Designing a nanobody against a Flavobacterium STAS/SEC14 domain-containing protein

The target is a STAS/SEC14 domain-containing protein from Flavobacterium: MKNNAIVPYATENYLSFLKELKESILHSKLQYSSIDLKLIQEMTYGEVEESIKNAIEICHLVGIESEYHFKKIYVFHVDNNSINIDWRMSKKGFNLVIMQLQKINKKNAIWLWKLADN

The starting nanobody, numbered sequentially along its chain, is: EVQLVESGGGLVQPGGSLRLSCAASGRTSSFTTMGWFRQAPGKGRELVASIRLSSGSTYYPDSVEGRFTISRDNAKRMVYLQMNSLRAEDTAVYYCAAGEWSGNVFRIDYWGQGTQVTVSS

A model of the two together, with the target as the first chain:
Amino acid sequence: MKNNAIVPYATENYLSFLKELKESILHSKLQYSSIDLKLIQEMTYGEVEESIKNAIEICHLVGIESEYHFKKIYVFHVDNNSINIDWRMSKKGFNLVIMQLQKINKKNAIWLWKLADN
Amino acid sequence: EVQLVESGGGLVQPGGSLRLSCAASGRTSSFTTMGWFRQAPGKGRELVASIRLSSGSTYYPDSVEGRFTISRDNAKRMVYLQMNSLRAEDTAVYYCAAGEWSGNVFRIDYWGQGTQVTVSS
């Protein structure tokens, strides 16, 4: 008898399925983007990158894998034939970026006020 | 995870032809569109061709329209770029890309390693 059933939950096909399921769940948790940051504060691309770099560092310092919270995505825009970088973030990742904002304005103050309730 | 592996790059004379191939492996259900981008030295990446895997619908910028053709083989998980009437300005690293097209935006989740195409006498 072949041992295809020895470890049914650990077969190559089953392990591949579990990886795909895990990635799908992770993608569903990364619902915030760099565009959402711009709705709260006008930021240059460099300011966004620096804030995310710092938030990733926070993840590393507390022992959390940053890929659960941040993913870099390239976005091509047909209208102007250009590629931009968009970051996808978990809610926690997004809030970590917001907490590092250097400039206070009406939009981010409202968001910071809500974070203070938690 | 998804991997994209390009092949077929090389040196070719002006007016010549070259066919690039991109093999996709892993979770191909996580993307709906594949395409080719190129990057000349000192320049940004630019779209060369894209194809929606379900419909076969294609897009080309003016710079390559009529000279380049993208095609797919869904059973083999392959995408091809046929490049004809090559010019010196087509010299670049060509990258396979996979992602999702929505409206006028192509979100690219996966890139290949790139393959060099050089057009010179």
């Amino acid at each position: 008898m072949k041992n295809n059933a020895i470890v049914p939950y650990a077969t190559e096909n089953y392990l591949s399925f579990l990886k795909e399921l895990k990635e799908s769940i992770l993608h569903s948790k990364l619902q915030y983007s760099s565009i959402d940051l711009k709705l709260i504060q006008e930021m240059t691309y460099g300011e966004v990158e620096e804030s995310i770099k710092n938030a990733i560092e926070i993840c590393h310092l507390v022992g959390i894998e940053s890929e659960y919270h941040f993913k870099k995505i390239y976005v091509f825009h047909v209208d102007n034939n250009s590629i931009n970088i968009d970051w996808r973030m978990s809610k926690k990742g997004f809030n970590l970026v917001i907490m590092q904002l250097q400039k206070i304005n009406k939009k981010n103050a409202i968001w910071l006020w809500k974070l203070a309730d938690n | 995870e998804v991997q994209l592996v390009e092949s077929g790059g090389g040196l070719v004379q002006p007016g010549g032809s070259l066919r690039l191939s991109c093999a996709a492996s892993g979770r191909t259900s996580s993307f709906t569109t594949m395409g080719w981008f190129r990057q000349a030295p000192g320049k940004g990446r630019e779209l060369v061709a894209s194809i929606r895997l379900s419909s076969g619908s294609t897009y080309y910028p003016d710079s390559v329209e009529g000279r380049f053709t993208i095609s797919r083989d869904n059973a083999k998980r392959m995408v091809y770029l046929q490049m004809n009437s090559l010019r010196a300005e087509d010299t670049a690293v060509y990258y396979c890309a996979a992602g999702e097209w929505s409206g006028n935006v192509f979100r690219i989740d996966y890139w290949g390693q790139g393959t060099q195409v050089t057009v010179s006498s």

All structures here are computed, and each effect on binding is a judgment drawn from a predicted interface rather than a measurement.

The first step is G26P, in the binder's CDR1, where the glycine has no stable contact with the target. Our model estimates that the mutation leaves binding about the same. The proline rests against the target's helical S16 and K19, and binder Y110 gains a hydrogen bond to target E23, but these bring no net benefit. The glycine stays.

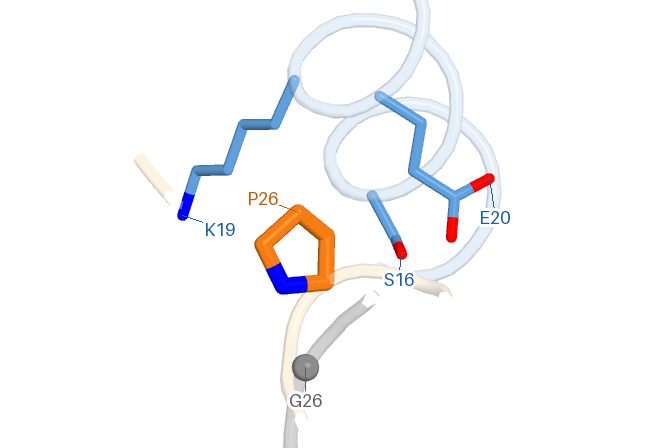
G26P near target S16, K19 and E20, with the old side chain gray, the new one orange and target residues blue. Dashes in these pictures mark polar contacts in a single prediction; the text goes by what most predictions agree on, which may be fewer bonds.

Next comes R27L, also in CDR1. The arginine lies against target E20 and E23 and hydrogen bonds to the backbone of E20. For R27L, predicted binding is higher. The leucine only grazes E20, while binder D109 gains a salt bridge with target R88, so the benefit may come from how the rest of the binder settles. With L27, this becomes the best design so far.

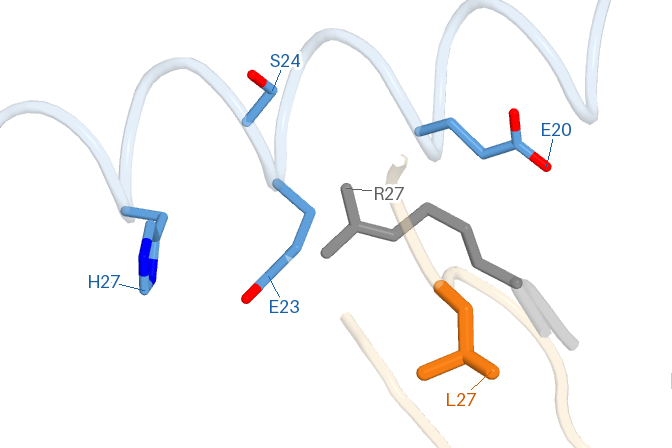
R27L beside target E20, E23, S24 and H27.

G26P is now tried alongside L27, where the glycine lightly brushes target E20 and E23. There is reason to expect that it makes binding weaker. The proline finds no lasting contact, the binder shifts, and the bridge from binder D109 to target R88 disappears. Proline restricts the backbone, which the loop may tolerate less well with leucine next door. G26 is retained.

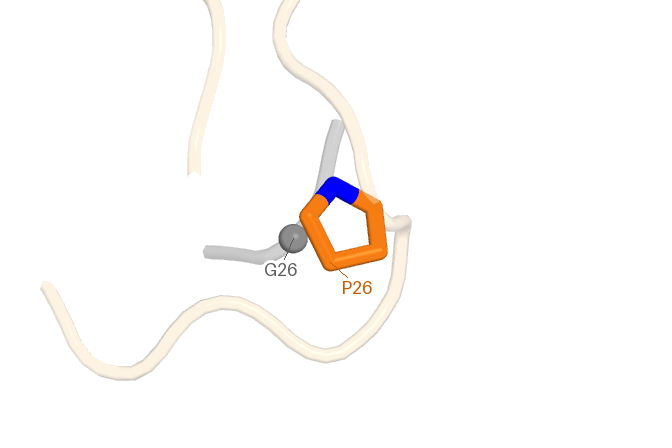
G26P, with the old binder laid onto the new pose and no target residue close enough to draw.

D109A, in CDR3, removes the aspartate that pairs with target R88. The sequence containing it is predicted to bind about as tightly as the best design so far. The alanine's backbone hydrogen bonds to target K71, and binder R107 replaces V105 against target V75. The salt bridge seems dispensable, or else these contacts offset its loss. The mutation is not kept.

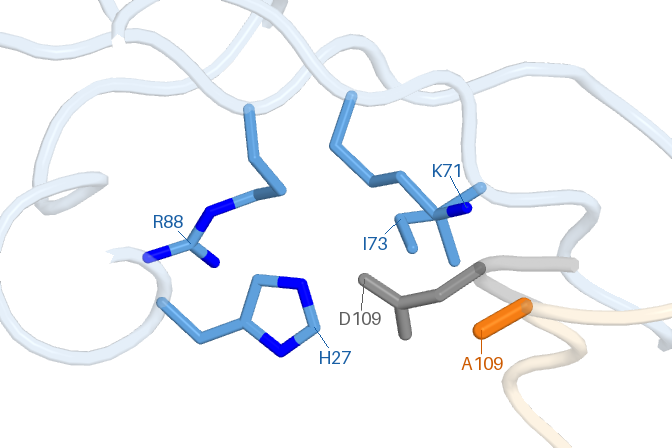
D109A among target H27, K71, I73 and R88.

R107Y replaces a CDR3 arginine that forms a salt bridge with target D86. Our model estimates that it diminishes binding. The tyrosine sits on target V75, while binder V105 trades that contact for target H77. A neutral ring cannot reproduce the charge pair, which probably explains the loss, and R107 stays.

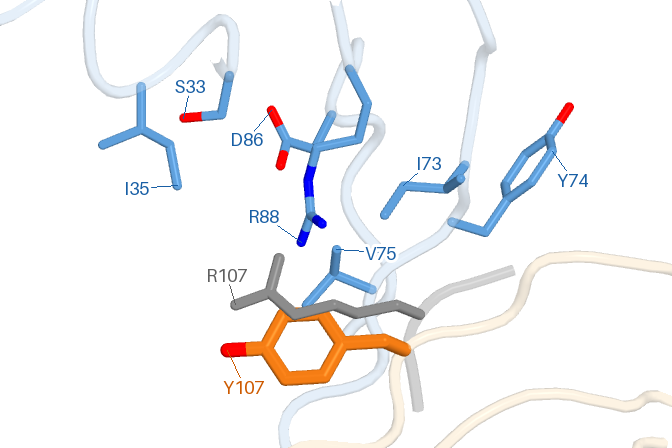
R107Y with target I73, Y74, V75, D86 and R88 among the surrounding residues.

The next step combines G26D, T28Y, F106I and Y110H. In CDR1, G26 skims target E20 and E23, and T28 lies on E20, E23 and S24. In CDR3, F106 meets target F76 through both its side chain and a backbone hydrogen bond, while Y110 hydrogen bonds to target E23 and leans on E23 and K71. For this combination, predicted binding is far lower.

Binder D26 forms a salt bridge with target K19, and I106 keeps its hold on F76 while reaching target V78. However, Y28 and H110 have no stable contacts, and binder D109 loses target R88. A loosened grip on the target's helix is a plausible cause, though no single mutation can be blamed. All are discarded.

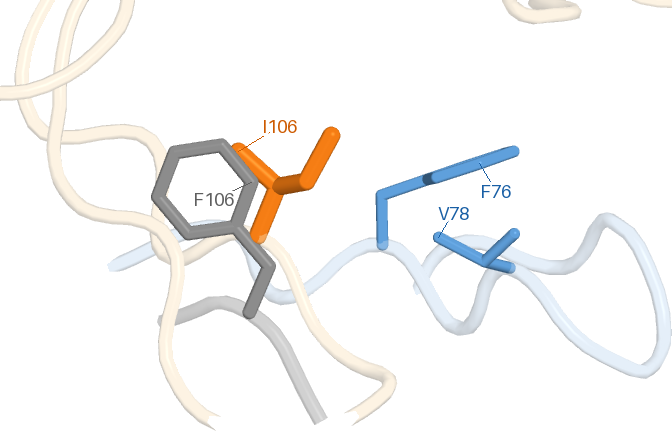
F106I next to target F76 and V78.

R107V puts a short, branched side chain in place of the arginine paired with target D86. There is reason to expect that it makes binding weaker. The valine makes only glancing contact with target I73, Y74 and V75. Like tyrosine, it gives up the salt bridge and apparently offers too little in return, so the arginine remains.

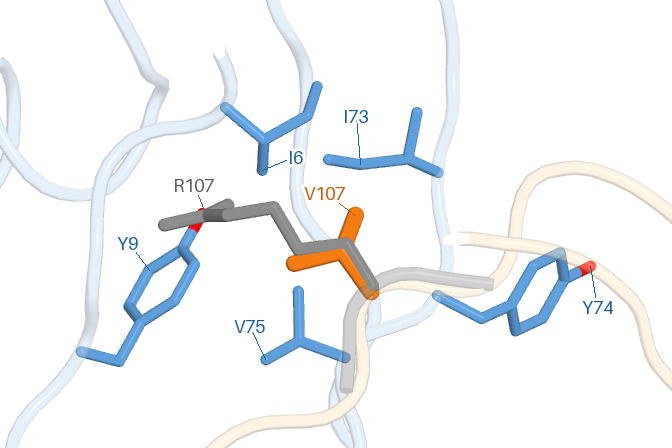
R107V near target I73, Y74 and V75, with the old binder laid onto the new pose.

N104R changes a CDR3 residue whose backbone hydrogen bonds to that of target V78. The sequence containing it is predicted to bind with roughly unchanged tightness. The arginine preserves that bond, lies along target V78 and D79, and forms a salt bridge with D79. Charge pairs on a loop often gain little because they compete with water, which may be the case here. N104 stays for now.

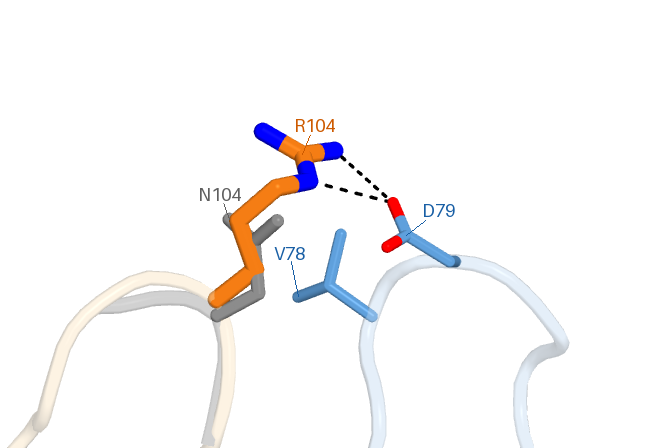
N104R beside target V78 and D79.

E100N alters a CDR3 glutamate that hydrogen bonds to target H27 and forms a salt bridge with target R88. Our model estimates that it sharply diminishes binding. The asparagine holds neither partner, and the binder shifts on the target. Being shorter and uncharged, it probably cannot link the helix bearing H27 to the strand bearing R88. E100 is retained.

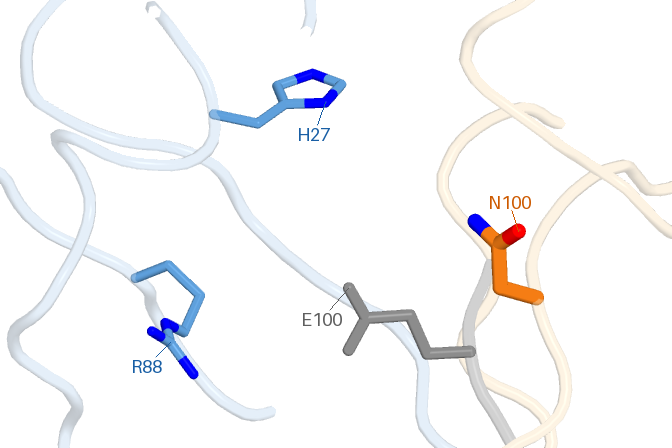
E100N with target H27 and R88.

I108A trims a CDR3 isoleucine that rests on target Y74 and shares a backbone hydrogen bond with it. For I108A, predicted binding is far lower. The model can no longer place the binder with confidence, so new contacts cannot be read. Alanine could still make the backbone bond, which suggests that the isoleucine's hydrophobic bulk and preference for strand geometry are what matter. I108 stays.

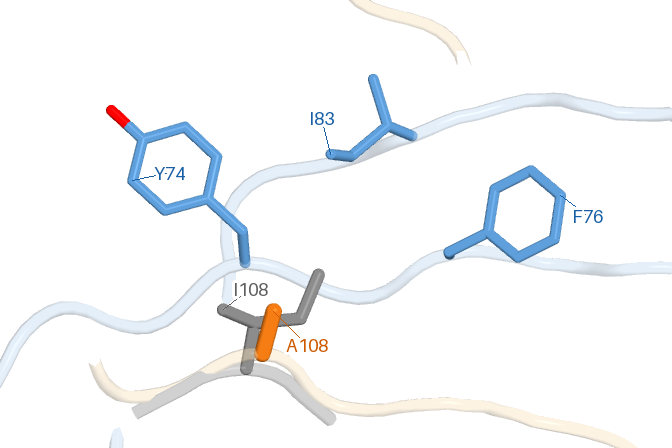
I108A near target Y74, F76 and I83, with the variant laid onto the earlier design's pose.

D109W puts a large aromatic side chain in place of the aspartate paired with target R88. There is reason to expect that it makes binding stronger. The tryptophan nestles among target H27, L30, K71, I73 and R88, and its backbone hydrogen bonds to K71. Alanine made that bond without benefit, so the gain likely comes from the ring filling the space between helix and strands. Binder R107 now lies on target V75 and loses its bridge to D86, so that pair is not essential in this setting. W109 joins L27 in the best design so far.

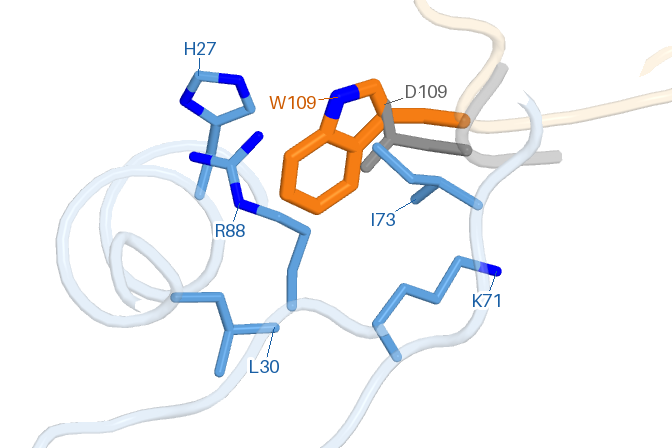
D109W among target H27, L30, K71, I73 and R88.

The following step makes T28A in CDR1 together with W101F, N104R and V105T in CDR3. T28 touches target E20, E23 and S24, W101 touches V78, and V105 touches V75. N104 has its backbone bond to target V78 and here also lies against and hydrogen bonds to D79. The sequence containing these mutations is predicted to bind more tightly.

Binder A28 still meets target E23 and S24, F101 stays on V78, R104 adds a salt bridge with D79, and T105 brushes V75, F76 and H77. Binder S30 also gains a hydrogen bond to target H27. The smaller residue at 28 may let CDR1 settle against the helix, but the credit cannot be divided, and N104R alone made little difference earlier. The whole set is carried forward.

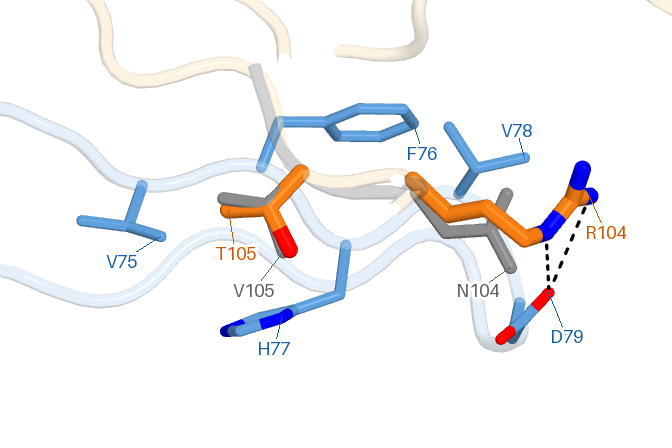
N104R and V105T along target V75, F76, H77, V78 and D79.

S30L in CDR1 is then combined with R104M, F106T and Y110G in CDR3. S30 hydrogen bonds to target H27, R104 holds target V78 and D79, F106 pairs with target F76, and Y110 bridges target E23 and K71. Our model estimates that the combination greatly diminishes binding. It finds no reliable placement for the binder. Stripping away aromatic and polar contacts on both helix and strand is probably too much at once, though the individual costs are unknown. None is kept.

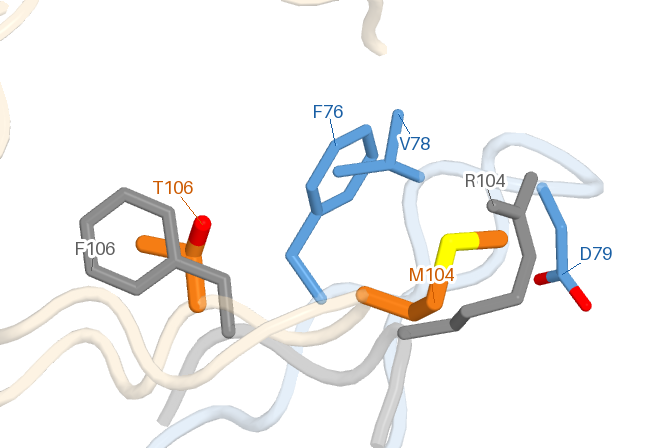
R104M and F106T near target F76, V78 and D79.

W109S removes the ring lodged among target H27, L30, K71, I73 and R88. For W109S, predicted binding is far lower. The serine keeps only the backbone bond to K71. Binder V2 and A28 also leave the target's helix, although binder E1 and L27 gain contacts there. This supports the inference that the value of position 109 lies in its bulk, and W109 stays.

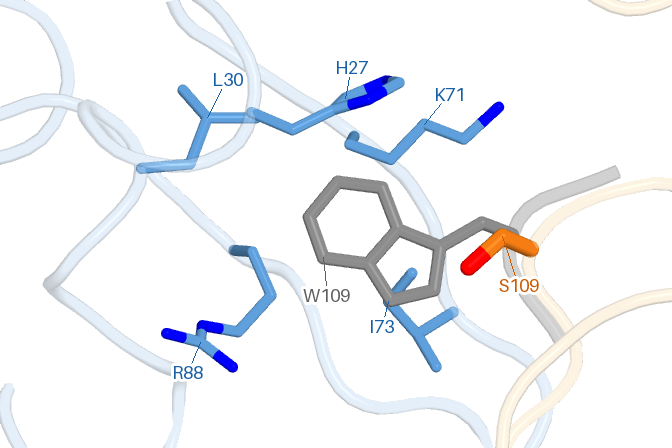
W109S among target H27, L30, K71, I73 and R88.

F101M exchanges the CDR3 ring resting on target V78 for a flexible side chain. There is reason to expect that it makes binding neither appreciably stronger nor weaker. The methionine has no persistent contact, so the ring's touch on V78 appears to contribute little. The best design so far keeps F101.

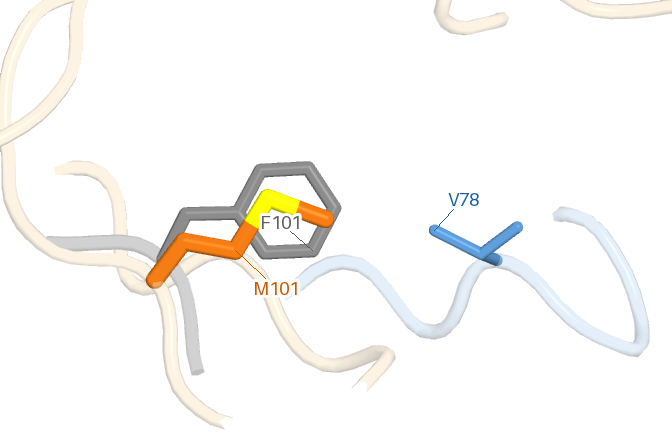
F101M near target V78.

Another step joins L27F in CDR1 with E100R, R107L and Y110F in CDR3. L27 grazes target E20, and E100 hydrogen bonds to target H27. R107 lies on target V75 close to the similarly charged R88, while Y110 hydrogen bonds to target E23 and touches K71. The sequence containing these mutations is predicted to bind far more loosely.

Binder F27 still grazes E20 and L107 stays on V75, but R100 loses target H27, and F110 keeps K71 while lacking the hydroxyl for E23. The charge reversal at 100 is a natural suspect given E100N, although this step does not isolate it. The set is dropped.

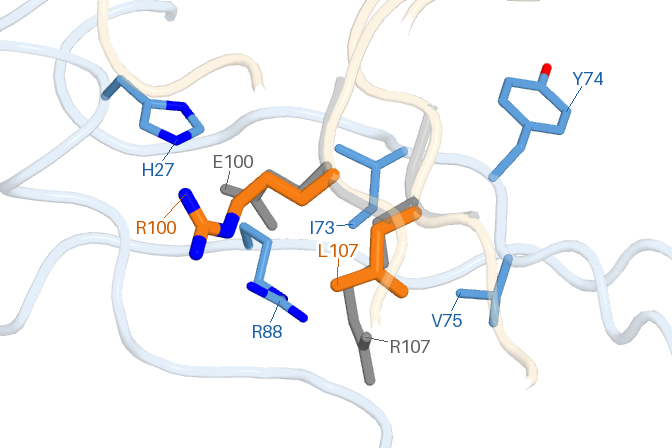
R107L and E100R near target H27, I73, Y74, V75 and R88.

The best design overall carries R27L, T28A, W101F, N104R, V105T and D109W. It has a confidently modelled interface and is predicted to bind far better than the starting nanobody. Its sequence is: EVQLVESGGGLVQPGGSLRLSCAASGLASSFTTMGWFRQAPGKGRELVASIRLSSGSTYYPDSVEGRFTISRDNAKRMVYLQMNSLRAEDTAVYYCAAGEFSGRTFRIWYWGQGTQVTVSS

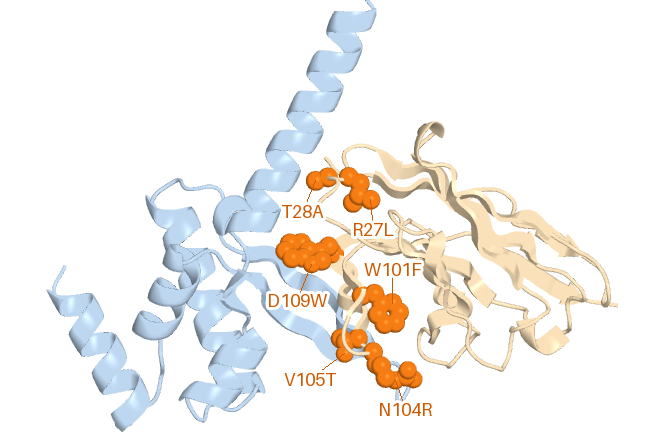
The whole final complex, with the target pale blue, the binder pale orange and side chains that differ from the start as orange spheres.

The predictions favor a CDR3 that runs alongside the target's strand, with the backbones of binder residues 108, 106 and 104 bonded to target Y74, F76 and V78. They favor a substantial hydrophobic side chain at 108, a large aromatic one at 109 between the target's helix and strands, and glutamate at 100 facing target H27. Binder framework residues F37, L47 and W111 cover the target's aromatic F76 and Y74, and Y59 meets V78, though none of these is varied here.

On the target's helix, the preferred design places small A28 against E23 and S24, and the hydroxyls of S30 and Y110 toward H27 and E23. These residues, like F106, are changed only in combinations, so their individual worth is less certain. Arginine is favored at 107 over tyrosine or valine, at least while it can reach target D86, and positions 101 and 104 show some tolerance. The predictions argue against shrinking 108 or W109, removing the acid at 100, placing proline at 26 beside L27, and counting on an added salt bridge alone to tighten binding.